User: A leucine on one of the target's helices lies among nonpolar side chains of the designed binder. What are these two proteins?

Expert: The target is a bacterial stress-response A/B barrel domain-containing protein, and its partner is a helical minibinder of 94 residues. All structures and binding outcomes here are computational predictions, not experimental measurements.

User: These are the sequences.

Target: MARVKHIALVQFKADTTPDQIDQVFSTLLDLSESIPGVEDFISGANNSPEGLAGGHTHAFVMTLTDAAARDAYLTHPEHQAFVQNYLPLIEKVTVVDFEL

Starting binder: NYYSLEEKKNAIASFTLTQILQFSPVTDEMKKIVQDMADNLDFDDEEKQKKDFRELVKKIVAVMPEEAAKEFAQNEPALEAQFLKIAEILKKAN

The two are predicted to dock like this:
């Protein structure tokens, strides 16, 4: 079964504070450790000099054991609670998944 | 994985909100529209799922900014396909 990279580019709302952003990614890290099938999680603020971010200020990359694990993560109750709690902080998100 | 019906409804609602978030910030009105659709969704009836999603899109378009609404509506077929896939995954979560 091929591993899946789940990649999200996030634009936080202008009034979202640095502490709120830290809370979002700290909670995502906690999810990545508690939900079965998540092998790796990294995140960071955009520091690209090219001006090609489309307004996105942050990104994360998650590695799932396979497509079934990615689907289970996306539908997991803890993931859904995270989405509902943090939607108010987010202006937009762009997601790309691919298999290795 | 076993999910209760309530958990399945909450999951599809949250997924639909992330679909909207690709085009605009999610408002409280949009959350209510999505939750109402999810509460009435039948995970065993794909034809009803299609109808319910298309009705949701009409309601969301009516409350989106004009530019976002056009883009969201243009993507309805792809968004519907994604929605139906998630509904099928949730149907099988027992």
């Amino acid at each position: 079964m091929a591993r899946v990279k789940h990649i999200a580019l996030v634009q936080f709302k202008a009034d979202t504070t640095p502490d709120q952003i830290d809370q979002v990614f700290s909670t995502l890290l906690d999810l990545s450790e508690s939900i079965p099938g998540v092998e790796d999680f990294i995140s960071g603020a955009n520091n690209s000099p090219e001006g090609l971010a489309g307004g996105h200020t942050h990104a994360f990359v998650m590695t799932l054991t396979d497509a079934a694990a990615r689907d289970a993560y996306l539908t997991h109750p803890e993931h859904q609670a995270f989405v509902q709690n943090y939607l108010p902080l987010i202006e937009k998100v762009t997601v790309v998944d691919f298999e290795l | 994985n076993y999910y209760s019906l309530e958990e399945k409804k909450n999951a599809i609602a949250s997924f639909t909100l992330t679909q909207i978030l690709q085009f605009s910030p999610v408002t409280d009105e949009m959350k209510k529209i999505v939750q109402d659709m999810a509460d009435n969704l039948d995970f065993d009836d794909e034809e009803k799922q299609k109808k319910d999603f298309r009705e949701l899109v009409k309601k969301i378009v009516a409350v989106m900014p004009e530019e976002a609404a056009k883009e969201f509506a243009q993507n309805e077929p792809a968004l519907e396909a994604q929605f139906l896939k998630i509904a099928e995954i949730l149907k099988k979560a027992n």

How do they meet?

Expert: That leucine is the target's Leu87. The binder's first helix runs along target Gln80, Val83 and Leu87 toward a strand bearing Val93, while its fourth helix lies by target Arg70, Asp71 and Thr75. Every replacement is in the binder, and each candidate is built on and compared with the current lead, initially the starting design.

User: What happens with Asn1Gln, Leu56Val and Lys85Arg together?

Expert: The calculation strongly favors this candidate, which becomes the current lead. In the fourth helix, Lys85 sits near the like charge of target Arg70. Arg85 shares that drawback but adds a salt bridge to target Asp71, a plausible source of the gain. Gln1 grazes target Ala72 and His76, where Asn1 has no lasting contact, and position 56 stays off the interface. No replacement can take sole credit.

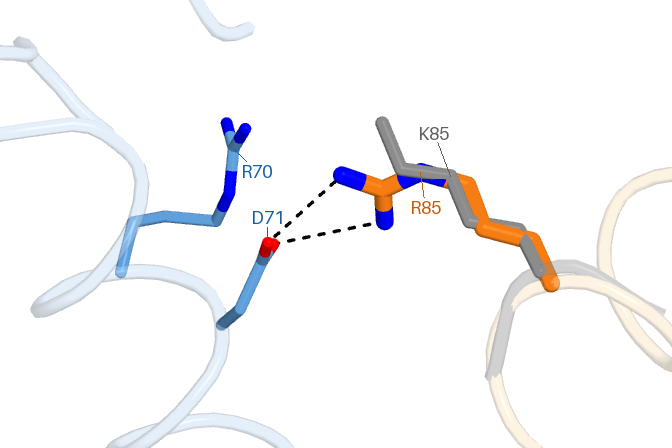
Lys85Arg beside target Arg70 and Asp71, with the old side chain gray, the new one orange and target residues blue. In every panel, a dashed line is a polar contact in that particular model; the text goes by what most predictions agree on, which may be fewer bonds.

User: What about Glu7Arg, in the first helix?

Expert: It is expected to hurt binding, so Glu7 stays. Glutamate rests against target Pro77, which arginine only brushes. Binder Tyr2 picks up target His76 and Pro77, but Tyr3 loses target Thr75, and the rearrangement apparently does not compensate.

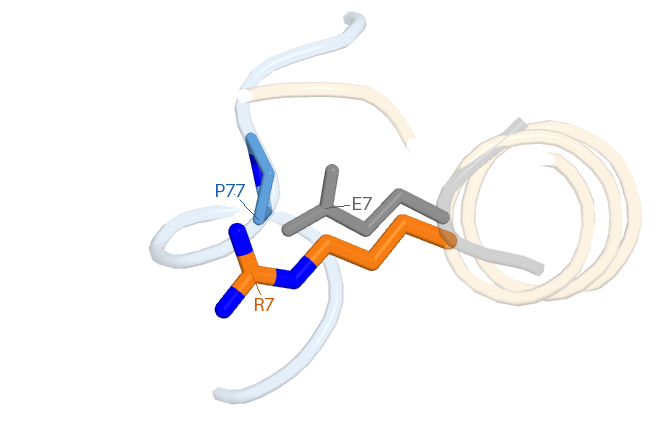
Glu7Arg next to target Pro77.

User: And Ile89Val, in the fourth helix?

Expert: Predicted binding is essentially unchanged, and the current lead stands. Both side chains lean on target Asp71, so isoleucine's extra carbon seems dispensable. Binder Ser14 also loses a hydrogen bond to target Gln80, with no evident net cost.

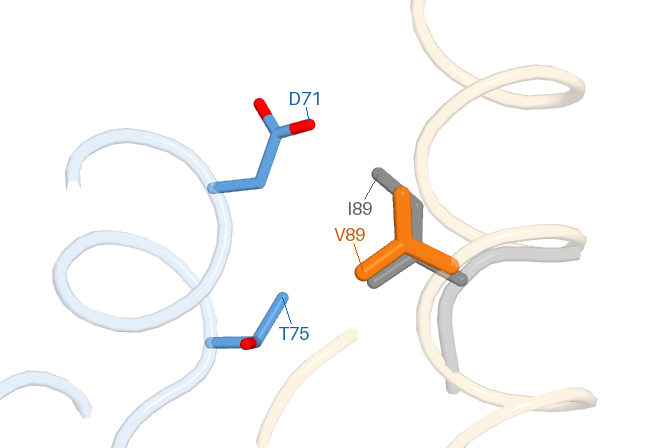
Ile89Val with target Asp71 and Thr75.

User: How does the combination of Gln22Asn, Pro25Asp and Leu90Phe fare?

Expert: It is predicted to be highly deleterious and is dropped. No reliable bound arrangement emerges, so only the old contacts offer clues. Gln22 skims target Val93, Pro25 sits against target Glu91, and binder Leu90 covers target Thr75. Aspartate might repel Glu91, or phenylalanine might crowd Thr75, but the effects cannot be separated.

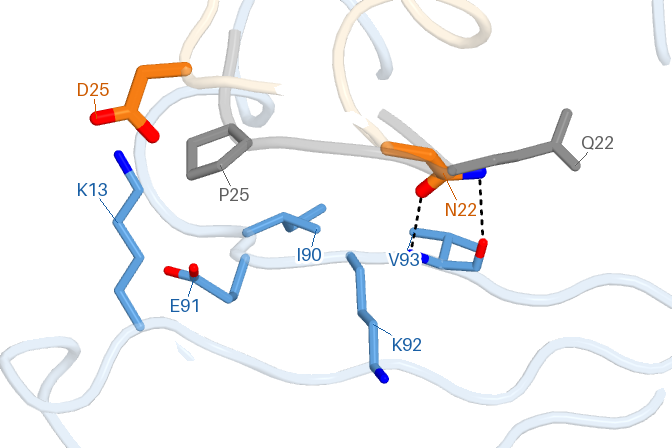
Pro25Asp and Gln22Asn near target Lys13 and the stretch from Ile90 to Val93.

User: Suppose Glu7Arg is combined with Leu17Met and Val26Phe.

Expert: Predicted binding is greatly reduced, and none is kept. Arg7 again loosens the contact with target Pro77. Met17 and Phe26 both meet target Leu87, as their predecessors do, and Met17 also reaches target Gln84, while Ser14 loses a hydrogen bond to target Gln80. The drop exceeds that for Glu7Arg alone, suggesting that one or both of the other side chains fit poorly around Leu87.

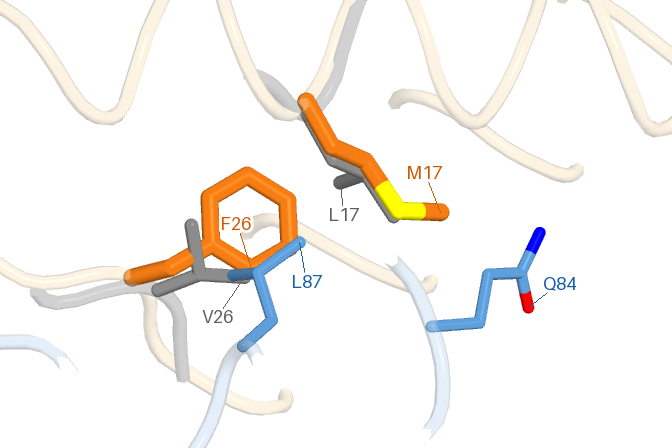
Leu17Met and Val26Phe by target Gln84 and Leu87.

User: What do Ala11Arg, Ser14Ala and Leu21Gln do?

Expert: Together they are predicted to impair binding severely, and the candidate is set aside. Its placement on the target is uncertain. In the current lead, Ala11 lies just within reach of target Thr75 and Gln80, Ser14 hydrogen-bonds to target Gln80 and Gln84, and Leu21 nestles among target Leu87, Ile90, Lys92 and Val93. Added bulk, a missing hydroxyl and a polar amide in a largely nonpolar patch could each contribute.

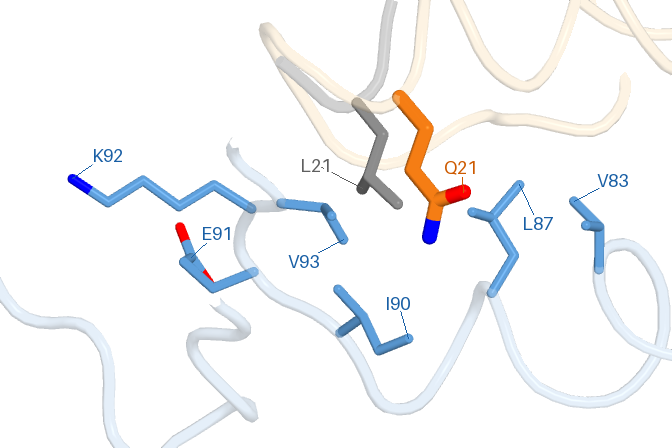
Leu21Gln amid target Val83, Leu87 and Ile90 through Val93.

User: And Tyr3Glu with Ser14Ala and Leu90Arg?

Expert: The calculation heavily disfavors them, so the current lead remains. Again there is no dependable model of the complex. Tyr3 and binder Leu90 both lie against target Thr75, with Tyr3 also on target Pro77, and charged groups may suit those surfaces badly. Ala14 cannot make serine's side-chain hydrogen bonds, though its share of the damage is unknown.

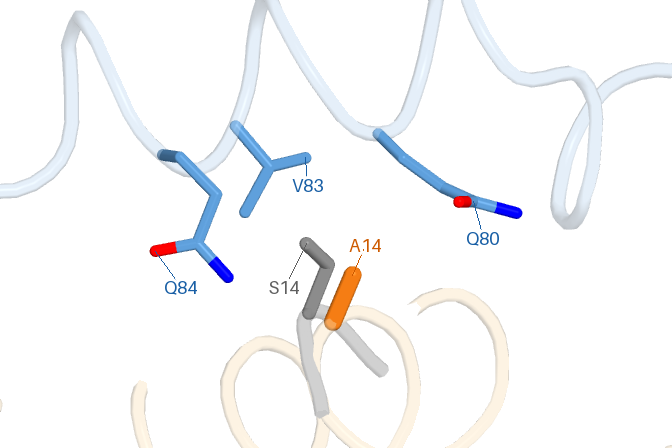
Ser14Ala facing target Gln80, Val83 and Gln84.

User: What does Gln22Arg do by itself?

Expert: It is expected to hurt considerably and is not adopted. Glutamine lightly touches target Val93, and arginine lightly touches both Val93 and Lys92. Repulsion from that lysine is possible, but such faint contacts do not explain so large a loss.

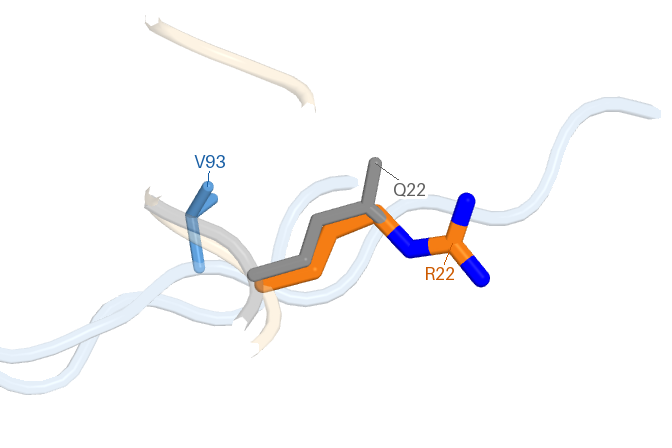
Gln22Arg beside target Val93.

User: How about Lys31Leu, in the second helix?

Expert: This is predicted to be neutral, and Lys31 is retained. Lysine only grazes target Gln84, Leu87 and Pro88, and leucine makes no persistent contact, so the position looks peripheral. Ser14 loses a hydrogen bond to target Gln80 and Leu21 loses touch with target Lys92, without apparent penalty.

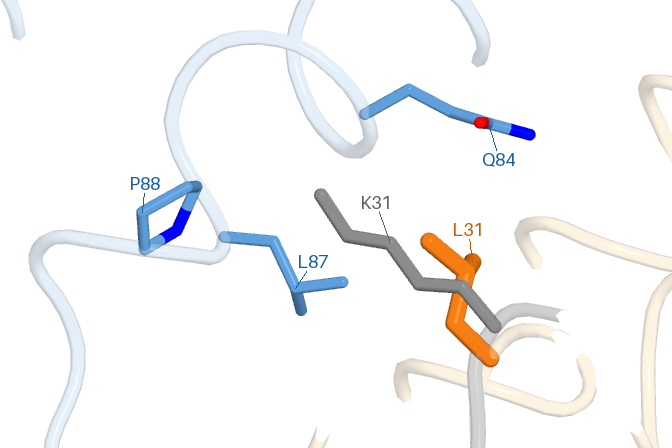
Lys31Leu near target Gln84, Leu87 and Pro88.

User: What is the outcome for Ala11Leu?

Expert: Predicted binding is sharply reduced, so alanine stays. Its methyl group lies close to target Thr75 and Gln80, and with leucine the binder finds no convincing position. The likely inference is that a branched side chain lacks room between these helices.

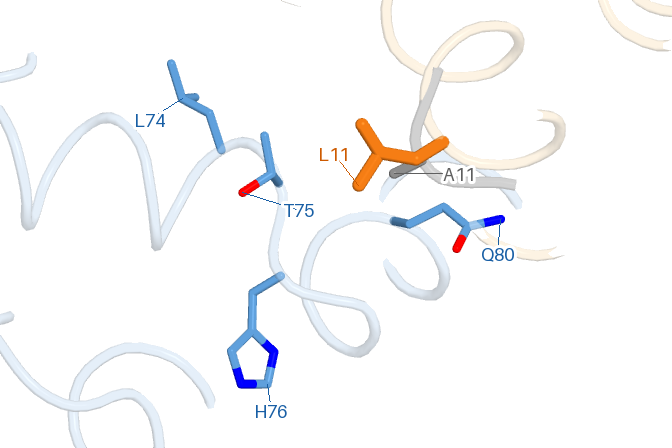
Ala11Leu with target Leu74, Thr75, His76 and Gln80.

User: And Ala11Phe?

Expert: It too is strongly disfavored by the calculation and is discarded. Alanine's light contact with target Thr75 and Gln80 gives way to an unreliable complex. An aromatic ring faring like leucine supports the idea that space is limited here.

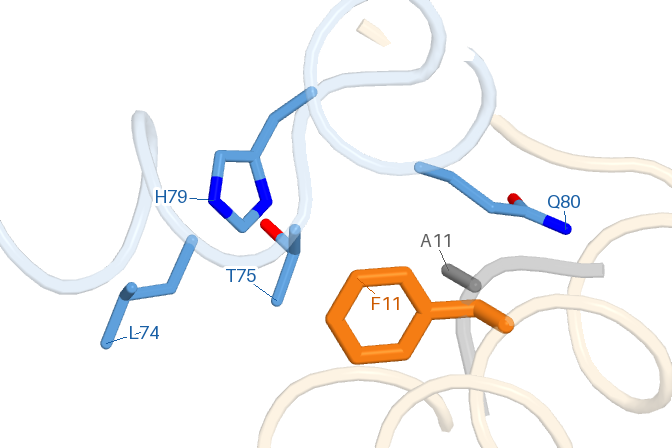
Ala11Phe with target Leu74, Thr75, His79 and Gln80.

User: What comes of Thr18Val, in the first helix?

Expert: It is predicted to improve binding, and this candidate becomes the current lead. Both residues press against target Val83. Valine has nearly threonine's shape, with a methyl in place of the hydroxyl, which probably matches that nonpolar neighbor better. The gain comes even though Ser14 gives up a hydrogen bond to target Gln80.

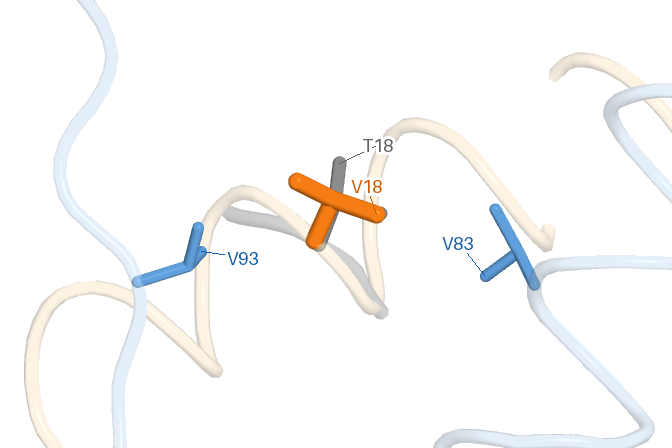
Thr18Val with target Val83 and Val93.

User: And Tyr3Leu, in the opening loop?

Expert: Predicted binding is improved, and Leu3 joins the current lead. Tyrosine and leucine both rest on target Pro77. A smaller aliphatic side chain may sit more comfortably on the proline ring, although the contacts themselves reveal no difference.

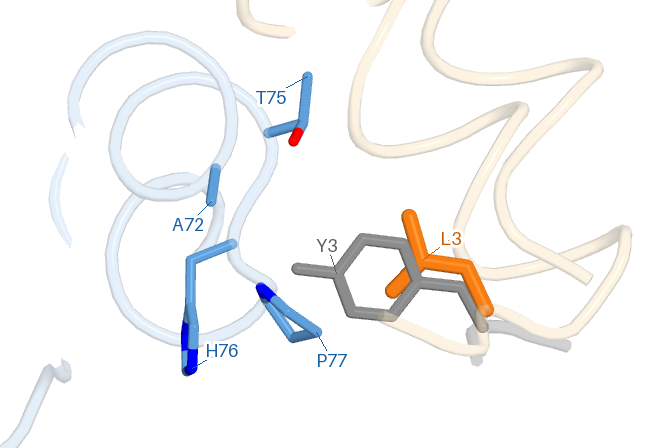
Tyr3Leu by target Ala72, Thr75, His76 and Pro77.

User: Does Leu21Ile make a difference?

Expert: It is predicted to impair binding, so leucine is kept. Isoleucine preserves contact with target Leu87, Ile90 and Val93, along with a backbone-to-backbone hydrogen bond to Val93. However, it loses target Lys92, and binder Gln22 slips off Val93. Branching nearer the backbone seems to fit this patch less well.

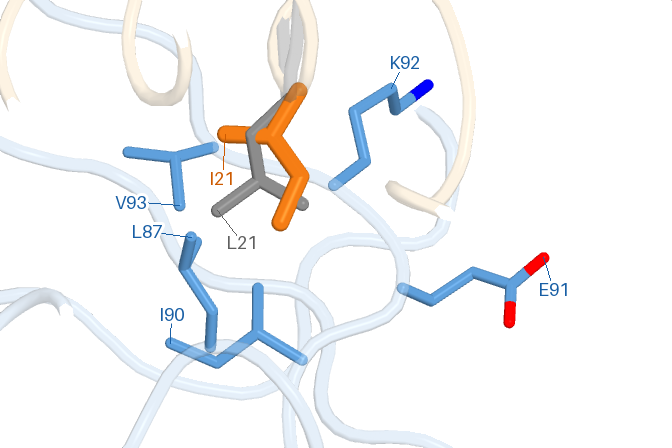
Leu21Ile against target Leu87 and Ile90 through Val93.

User: What if Leu21Ile comes with Leu17Ala and Lys31Phe?

Expert: That set is expected to hurt greatly and is not carried forward. Ile21 shows the same losses, and Ala17 scarcely reaches target Leu87, which Leu17 covers. Phe31 trades lysine's faint contacts with target Leu87 and Pro88 for one with Gln84, while Ser14 loses its hydrogen bond to Gln84. Uncovering Leu87 and losing that bond may both add to the cost of Ile21.

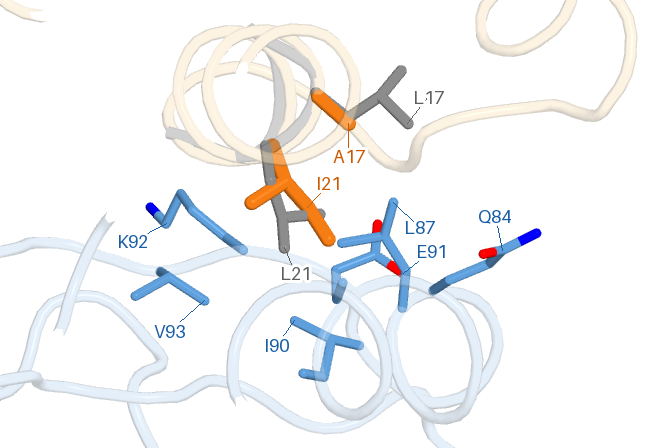
Leu21Ile and Leu17Ala with target Gln84, Leu87 and Ile90 through Val93.

User: And Ala11Asn, Leu21Ile and Arg85Lys?

Expert: The trio is predicted to be very deleterious, leaving the current lead in place. Asn11 keeps alanine's contact with target Thr75, hydrogen-bonds to its backbone and reaches target Gln80. Ser14 regains a hydrogen bond to Gln80, but both it and Asn10 lose their close fit against that residue, perhaps through crowding. Ile21 exchanges target Lys92 for Glu91. Lys85 retains the salt bridge to target Asp71, so that bridge is not unique to arginine.

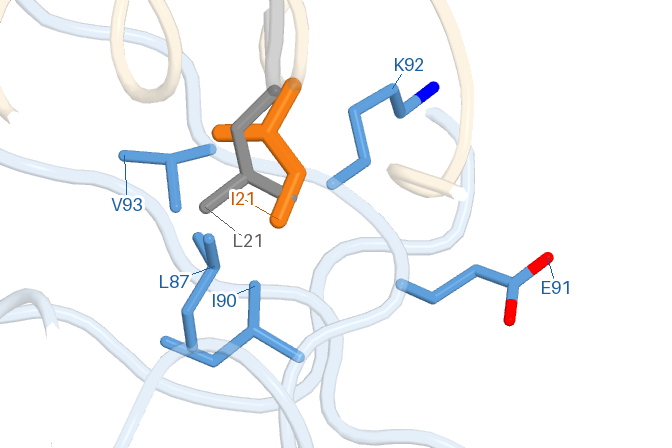
Leu21Ile surrounded by target Leu87, Ile90, Glu91, Lys92 and Val93.

User: How do Ala11Ser, Leu17Gln and Gln22Asn turn out?

Expert: Predicted binding stays about level, and the current lead is unchanged. Ser11 and Asn22 replace simple contacts with hydrogen bonds to the backbones of target Thr75 and Val93, respectively. Gln17 still lies on target Leu87 and hydrogen-bonds to target Gln84, while Lys31 settles against Leu87. The new bonds may merely repay the cost of taking polar groups out of water, or individual gains and losses may cancel.

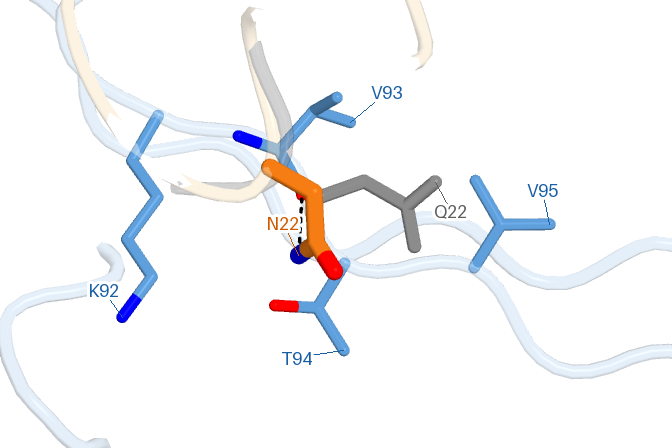
Gln22Asn alongside target Lys92 through Val95.

User: What about Gln1Leu?

Expert: The calculation disfavors it, and Gln1 remains. In the current lead, glutamine hydrogen-bonds to target Thr75. Leucine's side chain cannot do so and lies against target His76 instead, while Ala11 loses contact with Thr75. A polar link seems more useful here than a nonpolar contact.

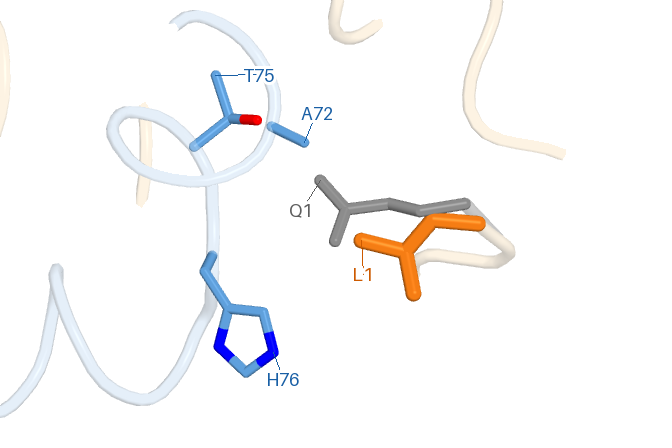
Gln1Leu near target Ala72, Thr75 and His76.

User: And Gln1Lys, Asn10Ser and Leu17Lys?

Expert: They are predicted to impair binding markedly and are not kept. Lys1 makes no stable contact, so the hydrogen bond to target Thr75 goes, as does Ala11's contact there. Ser10 hydrogen-bonds to target Gln80, where Asn10 simply rests against it. Lys17 still meets target Leu87 but brings a charge to a nonpolar surface. Blame cannot be assigned to any one of them.

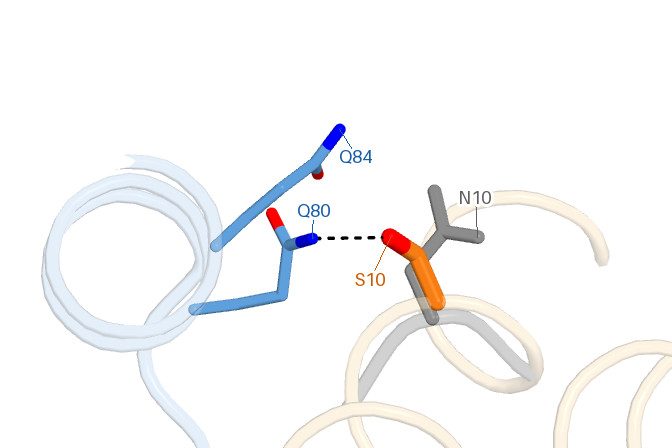
Asn10Ser with target Gln80 and Gln84.

User: Which design is best overall?

Expert: It is the one carrying Asn1Gln, Tyr3Leu, Thr18Val, Leu56Val and Lys85Arg. Its predicted binding is greatly improved over the start, and its interface is modelled with confidence.

Final binder: QYLSLEEKKNAIASFTLVQILQFSPVTDEMKKIVQDMADNLDFDDEEKQKKDFREVVKKIVAVMPEEAAKEFAQNEPALEAQFLRIAEILKKAN

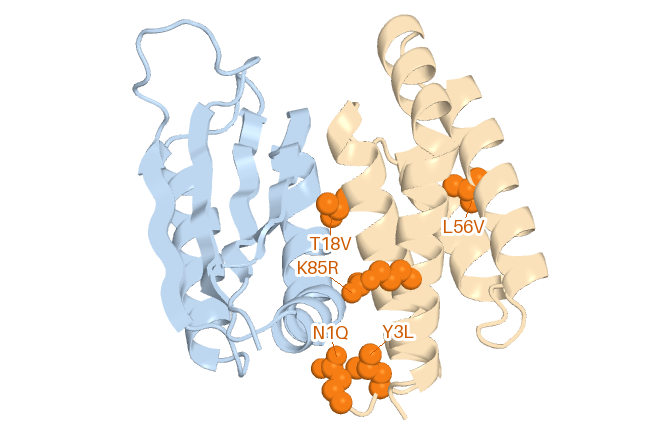
The whole final complex, with the target pale blue, the binder pale orange and side chains that differ from the start as orange spheres.

User: So what does this target want from a binder?

Expert: The predictions favor aliphatic side chains on its nonpolar surfaces: valine at binder position 18 against target Val83, leucine at 21 among target Leu87, Ile90 and Val93, and leucine at 3 on target Pro77. Leu17 and Val26 also cover target Leu87, although glutamine at 17 is tolerated in one combination. Position 11, facing target Thr75, should stay small, as alanine or perhaps serine.

Among polar residues, the calculations favor Gln1 hydrogen-bonding to target Thr75 and Glu7 beside target Pro77. The best design also has Ser14 bonded to target Gln84 and Arg85 paired with target Asp71, though neither is tested alone. Ile86, Ile89 and Leu90 complete the contact around target Asp71 and Thr75, and valine serves about as well at 89.

The predictions argue against bulk at 11, isoleucine at 21, arginine at 7 or 22, and leucine at 1. Overall, they favor close fit and well-matched nonpolar surfaces over simply adding hydrogen bonds.